User: How does this 79-residue minibinder sit on its target, bacterial thioredoxin 1?

Target: MAMEQRYDEQQPAREDIDSLDGPVVLDFGTNWCGYCQASRGPVEEALADFPQVRHVMVEDGRGRPLGRSFGVKLWPTLVFLRDGQEVARLVRPTDPGAVRTALAGLGAGSASTD

Starting design: SNKYLRAYRRIKPVVLRRARERGVDVDQVRRQLEGWIGSVEEDDDEDDVELGFRQVVEFLFVPRDAEYLIREWRRFLRQ

Computed backbone of the complex, before any changes:
């Protein structure tokens, strides 16, 4: 049943990430990491309610500049961006509620003039 | 990678034996170990390689066993 969601070895440049408009979740990890596999279900469950949020899965590790520029050490680490700016992060989330709360913060931030 | 593959050949049976002793899924252990070692290059920094191994064993084993396996990895790497 697993939709193959894979951490991509191709690294977006940090300036391209900083220039993104709207809500983005950068998900840093590895395809072999058990913690990453354990988070996949809860993260996907939460994201199903926020189709406007881009979920960008980026492989992290030695020689991988993007995760290092965000100071990532543990996998997975989710960095929540609004208009290129980090507003929250979660490490090894297993509770879809926590992920939903962070995602709602991206939407609330985008519509904060309300 | 010469030294990491040499150490891997020694740590792999130790990790698998501990998995059997603890009732941990041996096939899952193999998959994660192979993923980890397949991502390692000979010139990678030892601390980065160890961090990858740590994340495998900490997921699979209780803390005491994970620390034992990390000490064995360090020992084999030095040999």
């Amino acid at each position: 049943m697993a939709m193959e969601q894979r951490y991509d070895e191709q690294q977006p440049a940090r300036e391209d990430i900083d220039s993104l408009d709207g809500p983005v979740v950068l998900d840093f990890g590895t395809n072999w990491c058990g913690y990453c596999q354990a988070s996949r279900g809860p993260v996907e469950e939460a994201l199903a309610d926020f189709p406007q949020v881009r979920h960008v899965m980026v492989e992290d590790g030695r020689g991988r500049p993007l995760g290092r520029s965000f100071g990532v050490k543990l996998w997975p680490t989710l960095v929540f961006l609004r208009d290129g700016q980090e507003v929250a992060r979660l490490v090894r989330p297993t509770d879809p509620g926590a992920v939903r709360t962070a995602l709602a913060g991206l939407g609330a931030g985008s519509a904060s003039t309300d | 990678s010469n030294k990491y593959l040499r150490a891997y050949r020694r740590i792999k049976p130790v990790v698998l034996r501990r998995a059997r002793e603890r009732g941990v899924d041996v096939d899952q252990v193999r998959r994660q170990l192979e993923g980890w070692i397949g991502s390692v290059e000979e010139d990678d920094d030892e601390d980065d390689v160890e961090l990858g191994f740590r994340q495998v064993v900490e997921f699979l084993f209780v803390p005491r066993d994970a620390e034992y396996l990390i000490r064995e990895w360090r020992r084999f790497l030095r040999q």

Reply: It rests mainly on its second and third helices. Binder W36 and V56 lie against target W32, while binder F59 covers a helical patch at target G34, Y35 and A38. Binder Q55 meets target W75 and hydrogen-bonds to its backbone and to target R92. Binder Q32 and E58 add hydrogen bonds, and binder D44 forms a salt bridge with target R62. All structures and binding effects here are computed estimates, untested by experiment.

User: With that as the baseline, what does the first round's substitution, E58→V, do?

Reply: E58, in helix 3, has a backbone hydrogen bond with target Y35. Valine ranks worse. It only grazes that tyrosine, and binder Q55 stops packing against target W75. A β-branched residue may suit this helix poorly.

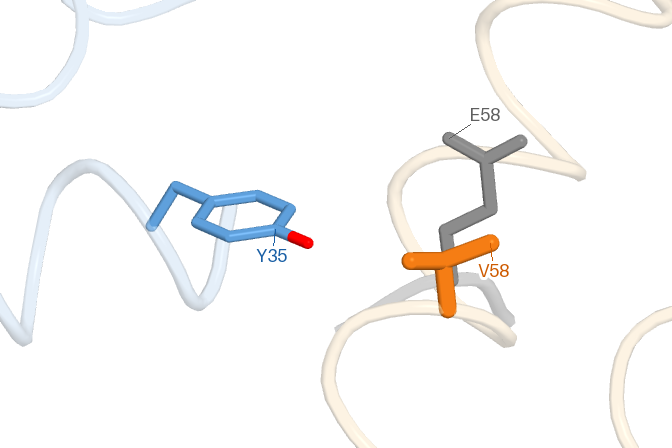
E58→V beside target Y35, with the old side chain gray, the new one orange and target residues blue. These views use one predicted model apiece and draw its polar contacts as dashes; a bond that most other predictions lack is treated as absent in the text.

User: What about D45→T?

Reply: D45 sits in a loop without steady target contact. The ranking is about the same. Threonine finds no partner either, which probably explains the indifference.

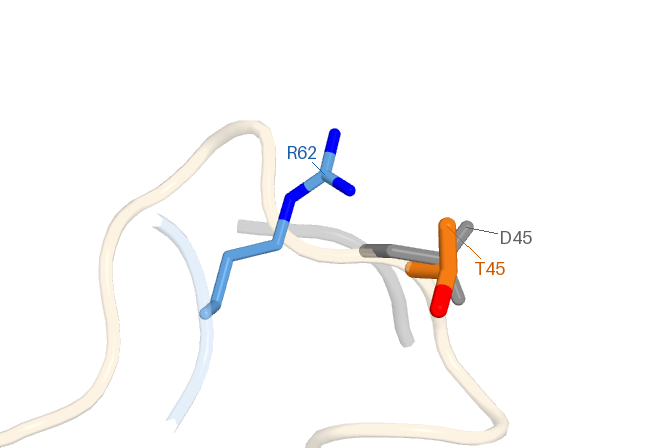
D45→T near target R62.

User: And V56→I?

Reply: V56, in helix 3, leans on target W32. Isoleucine ranks level with the baseline. It keeps that contact, while binder E58 loses its hydrogen bond to target Y35. The extra carbon seems to bring no net benefit, and valine stays.

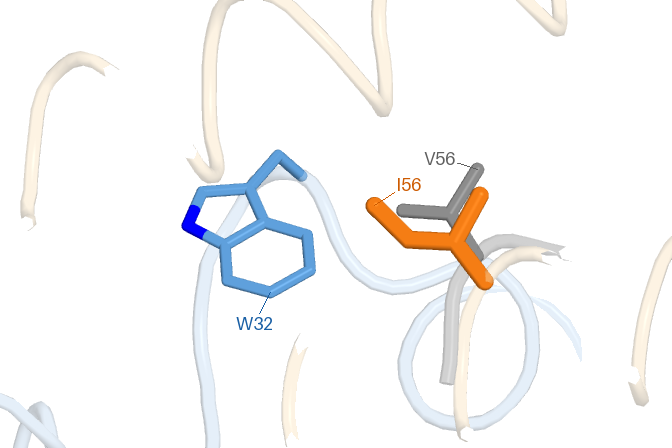
V56→I beside target W32.

User: What happens with W36→I?

Reply: W36 presses against target W32 from helix 2. This design ranks worse, and its placement becomes uncertain. Isoleucine is also hydrophobic, but probably cannot replace the broad aromatic surface that one tryptophan offers another.

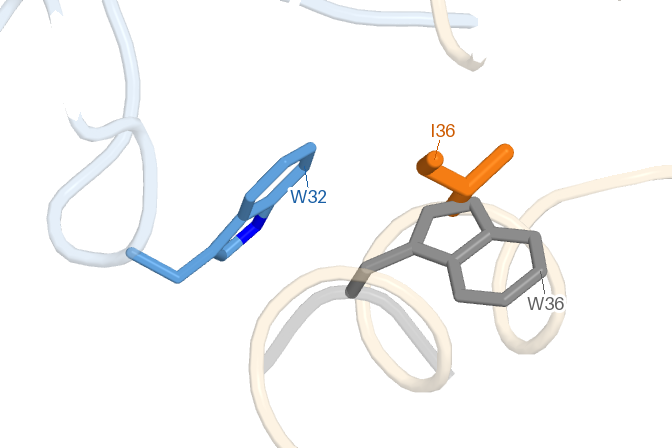
W36→I beside target W32.

User: How does Q32→W fare?

Reply: Binder Q32, in helix 2, hydrogen-bonds to the backbone of target G34. With tryptophan, the design ranks worse. No reliable binding arrangement emerges, perhaps because the large ring is hard to accommodate so near the target's backbone.

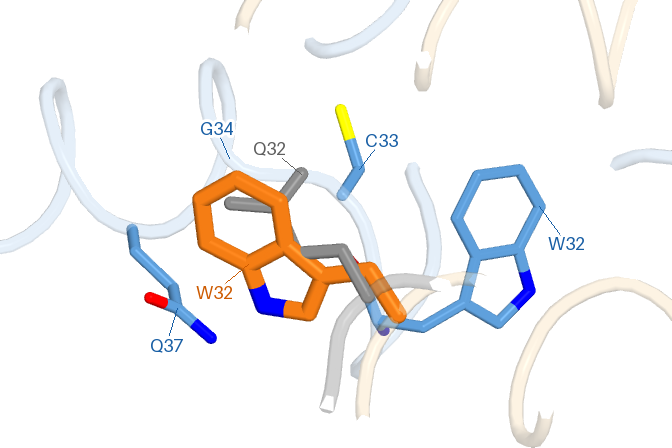
Q32→W with target W32, C33, G34 and Q37.

User: And V62→S?

Reply: Binder V62 is a loop residue with no lasting target contact. Serine leaves the ranking essentially unchanged. It also stays clear of the target, so this gain in polarity appears to matter little.

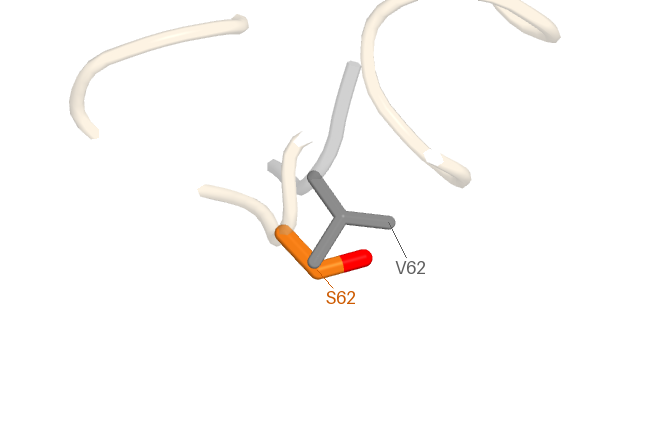
V62→S, with no target residue close enough to draw.

User: What does F59→Q do?

Reply: F59, in helix 3, lies across target G34, Y35 and A38. Glutamine ranks far worse, and the binder can no longer be placed with confidence. Glycine and alanine offer a shallow surface beside the tyrosine, which likely suits a flat, nonpolar ring better than a flexible amide.

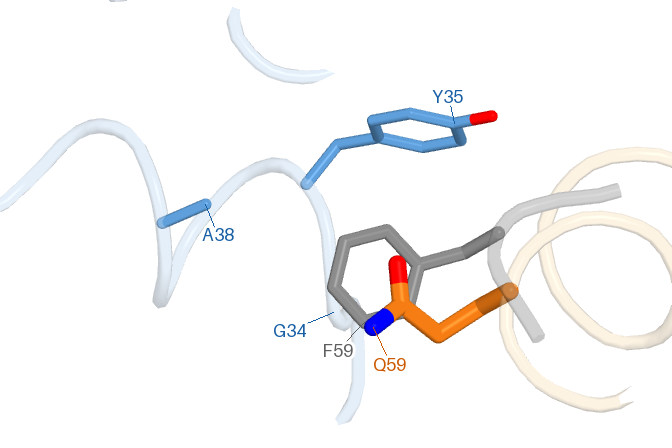
F59→Q with target G34, Y35 and A38.

User: What about E58→P?

Reply: The baseline's E58 still has its backbone hydrogen bond with target Y35. Proline ranks far worse, leaving no dependable pose. It lacks an amide hydrogen and restricts the backbone, so it may distort helix 3 right beside binder F59.

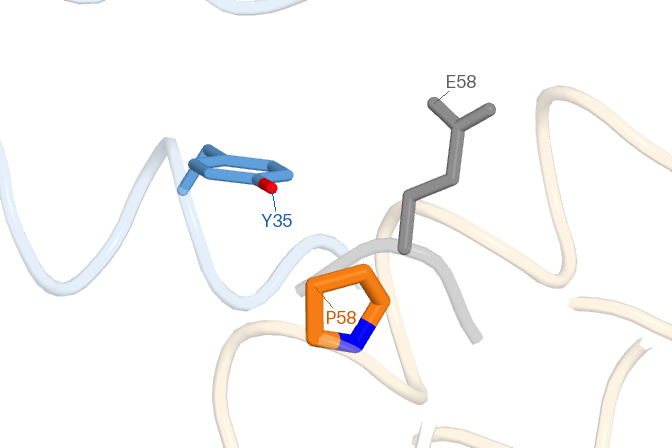
E58→P beside target Y35.

User: And D48→E?

Reply: D48, in helix 3, has no consistent target partner. Glutamate ranks better and joins the baseline. It forms a salt bridge with target R68. The charge is unchanged, so the gain likely comes from the extra methylene bringing the carboxylate within reach.

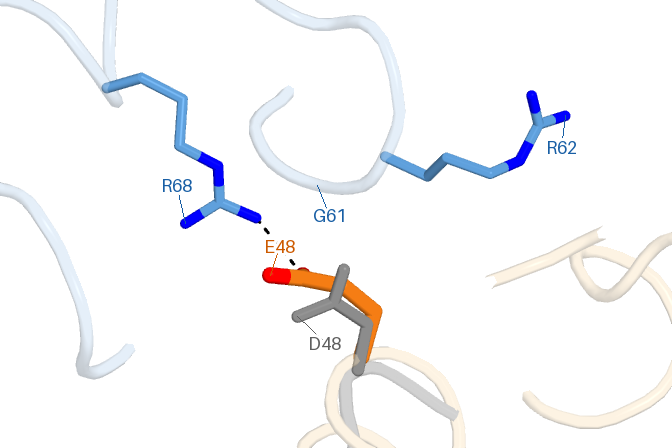
D48→E with target G61, R62 and R68.

User: What follows from E48→L?

Reply: E48 pairs with target R68. Replacing it with leucine ranks worse. The new side chain rests against target R62 instead, and that packing apparently does not make up for the lost charge pair.

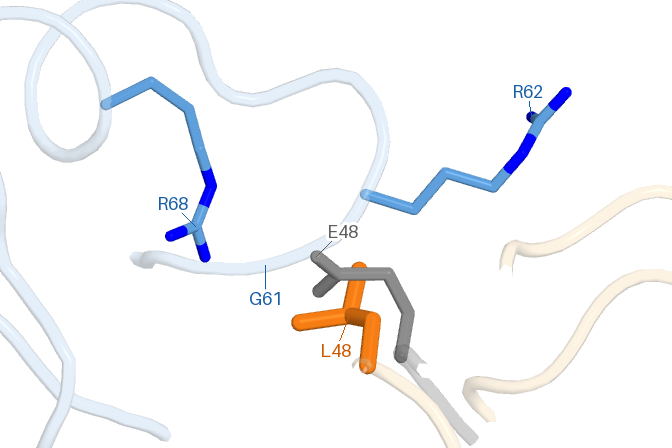
E48→L with target G61, R62 and R68.

User: How about F59→D?

Reply: In this baseline, F59 covers target G34, Y35 and A38 and has a backbone hydrogen bond with the tyrosine. The aspartate design ranks far worse. Its docking is unresolved, but as with glutamine, losing the nonpolar ring is a likely cause. Burying a charge could add a further cost.

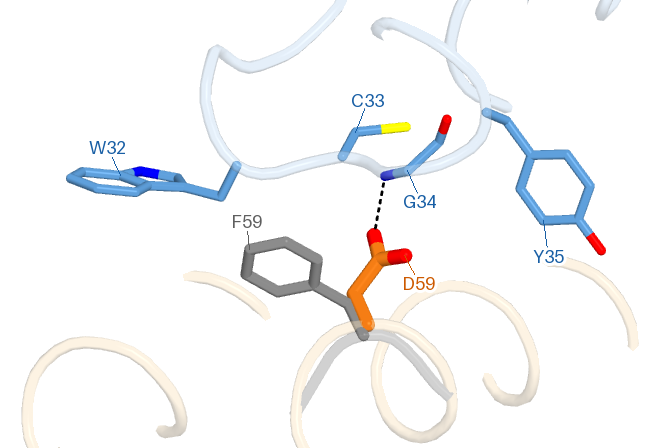
F59→D with target W32, C33, G34 and Y35, the old binder overlaid on the new pose.

User: And Q32→R?

Reply: Binder Q32 still hydrogen-bonds to the backbone of target G34. Arginine ranks far worse, with no trustworthy placement. Like tryptophan, it is larger than glutamine, which suggests limited room, though its charge may also contribute.

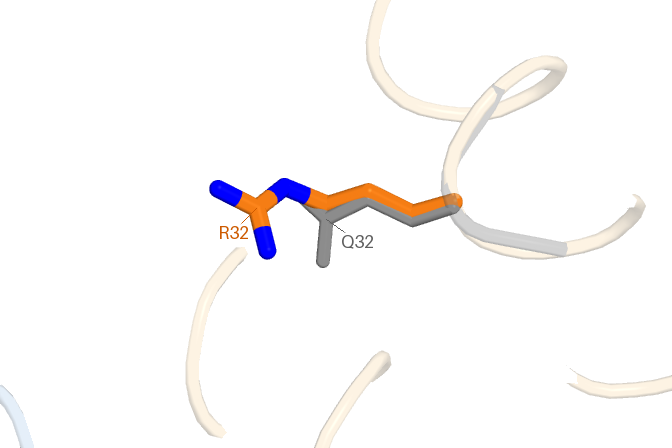
Q32→R, the old binder overlaid on the new pose, with no target residue close enough to draw.

User: What does G52→A do?

Reply: G52, in helix 3, just brushes target W32. Alanine ranks better and is carried forward. It packs against target W75, so its methyl group probably fills a small gap. Alanine also favors helices more than glycine does, which may help.

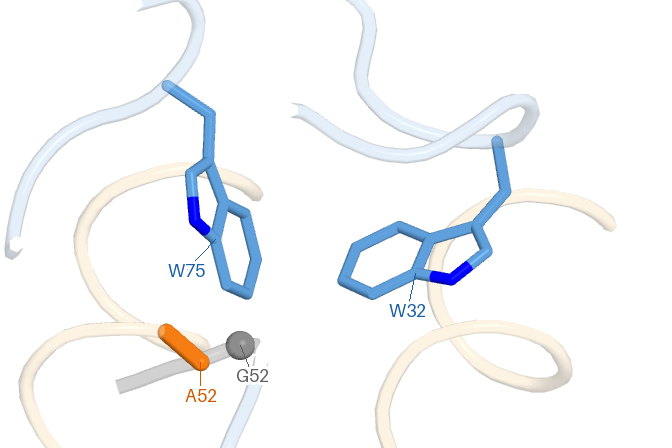
G52→A with target W32 and W75.

User: What about D45→N?

Reply: Loop residue D45 now makes glancing contact with target R62. The ranking hardly moves, so aspartate stays. Asparagine has no steady contact and, like threonine earlier, suggests that this charge is dispensable.

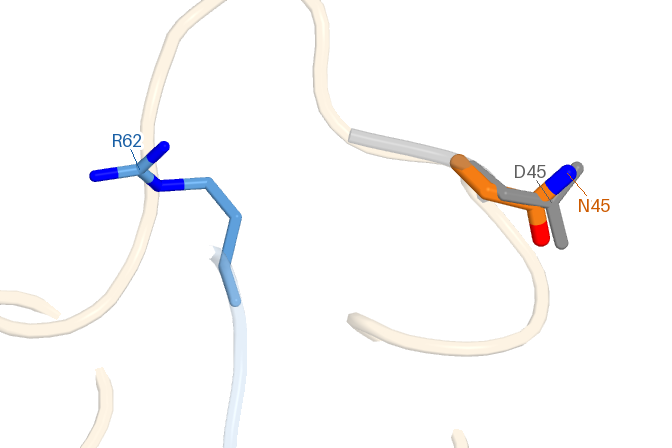
D45→N near target R62.

User: And G35→I?

Reply: Binder G35, in helix 2, has a backbone hydrogen bond with target W32. This round ranks far worse, and the complex has no clear arrangement. Glycine likely permits a close approach that a bulky, branched side chain obstructs.

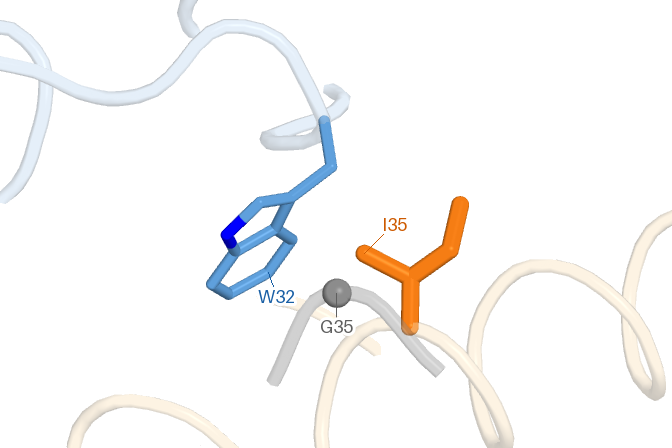
G35→I beside target W32.

User: How does L60→N fare?

Reply: L60, in helix 3, makes no sustained target contact. The asparagine design ranks better and becomes the baseline. N60 has no steady partner either, and binder Q32 loses its hydrogen bond to target G34. The contacts do not explain the gain.

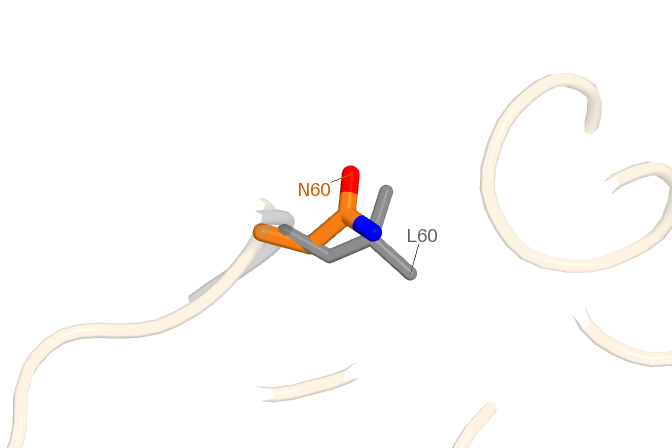
L60→N, with no target residue close enough to draw.

User: What happens with E48→Y?

Reply: E48 retains its salt bridge with target R68. Tyrosine ranks worse. It lies against target G61 and hydrogen-bonds to that residue's backbone. As with leucine, the new contacts seem worth less than the charge pair they replace.

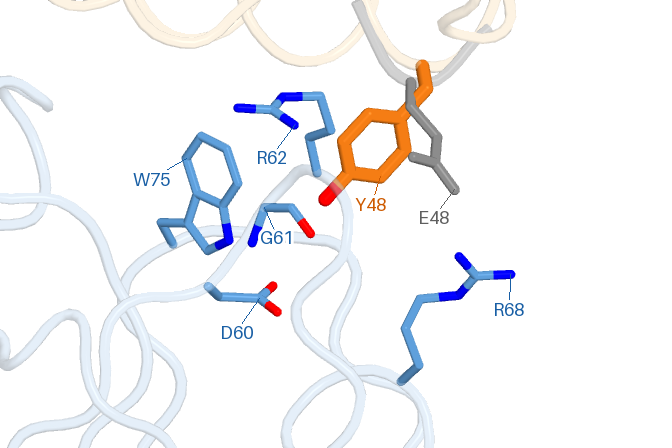
E48→Y with target D60, G61, R62, R68 and W75.

User: And S39→D?

Reply: S39, in helix 2, has a backbone hydrogen bond with target R62. The two designs rank about equally, so serine remains. Aspartate forms a salt bridge with target R64 instead, plausibly an even trade.

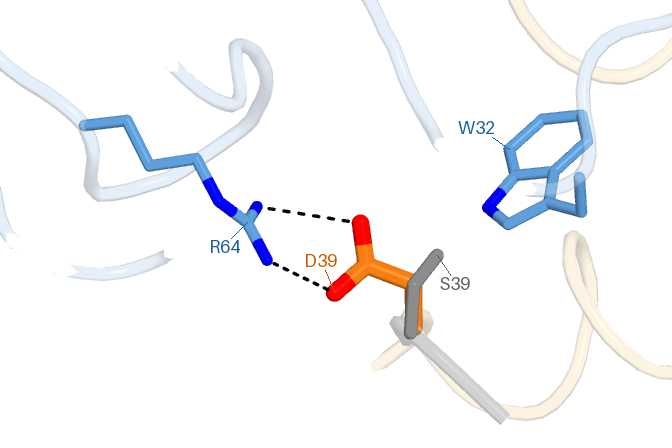
S39→D with target W32 and R64.

User: What about E41→D?

Reply: Loop residue E41 lies along target R62 and forms a salt bridge with it. Aspartate ranks much the same and is not adopted. The shorter side chain has no steady contact, so the bridge may add little, perhaps because binder D44 also pairs with that arginine.

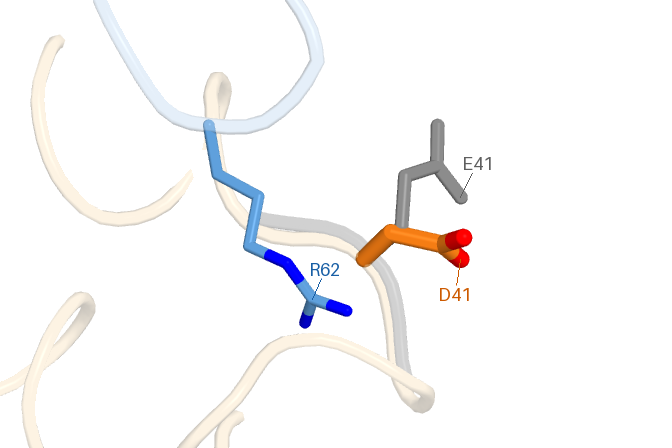
E41→D near target R62.

User: Which design is best overall?

Reply: The one carrying D48→E, G52→A and L60→N. It ranks far better than the start, and its interface is predicted with confidence.

Final design: SNKYLRAYRRIKPVVLRRARERGVDVDQVRRQLEGWIGSVEEDDDEDEVELAFRQVVEFNFVPRDAEYLIREWRRFLRQ

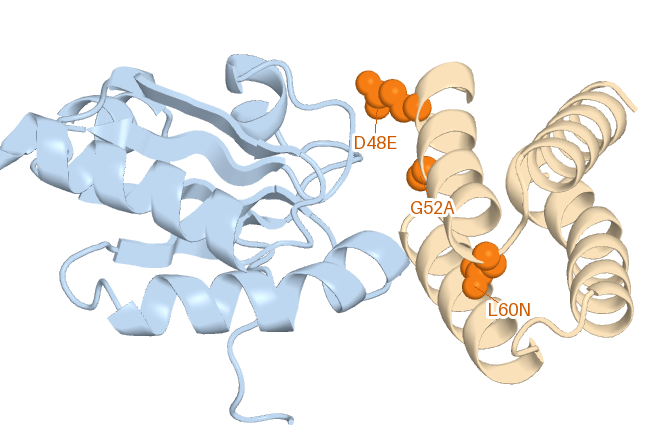
The final complex, with the target pale blue, the binder pale orange and side chains that differ from the start as orange spheres.

User: What does this target want from a binder?

Reply: The predictions favor nonpolar cover around the target's aromatic residues. That means binder F59 over target G34, Y35 and A38, binder W36 with valine or isoleucine at 56 against target W32, and a small alanine at 52 against target W75. Binder Q55 adds packing and hydrogen bonds nearby, though no substitution tests it.

For charge, they favor glutamate at binder position 48, long enough to reach target R68, over aspartate, leucine or tyrosine. Other salt bridges seem to count for less, since gaining one at binder position 39 or losing one at 41 leaves the ranking similar. Binder positions 45 and 62 tolerate the polar substitutions tried, and asparagine is preferred to leucine at 60 for reasons that remain unclear.

For better predicted binding, keep binder G35 small and avoid tryptophan or arginine in place of Q32, valine or proline in place of E58, isoleucine in place of W36, and polar or charged replacements for F59.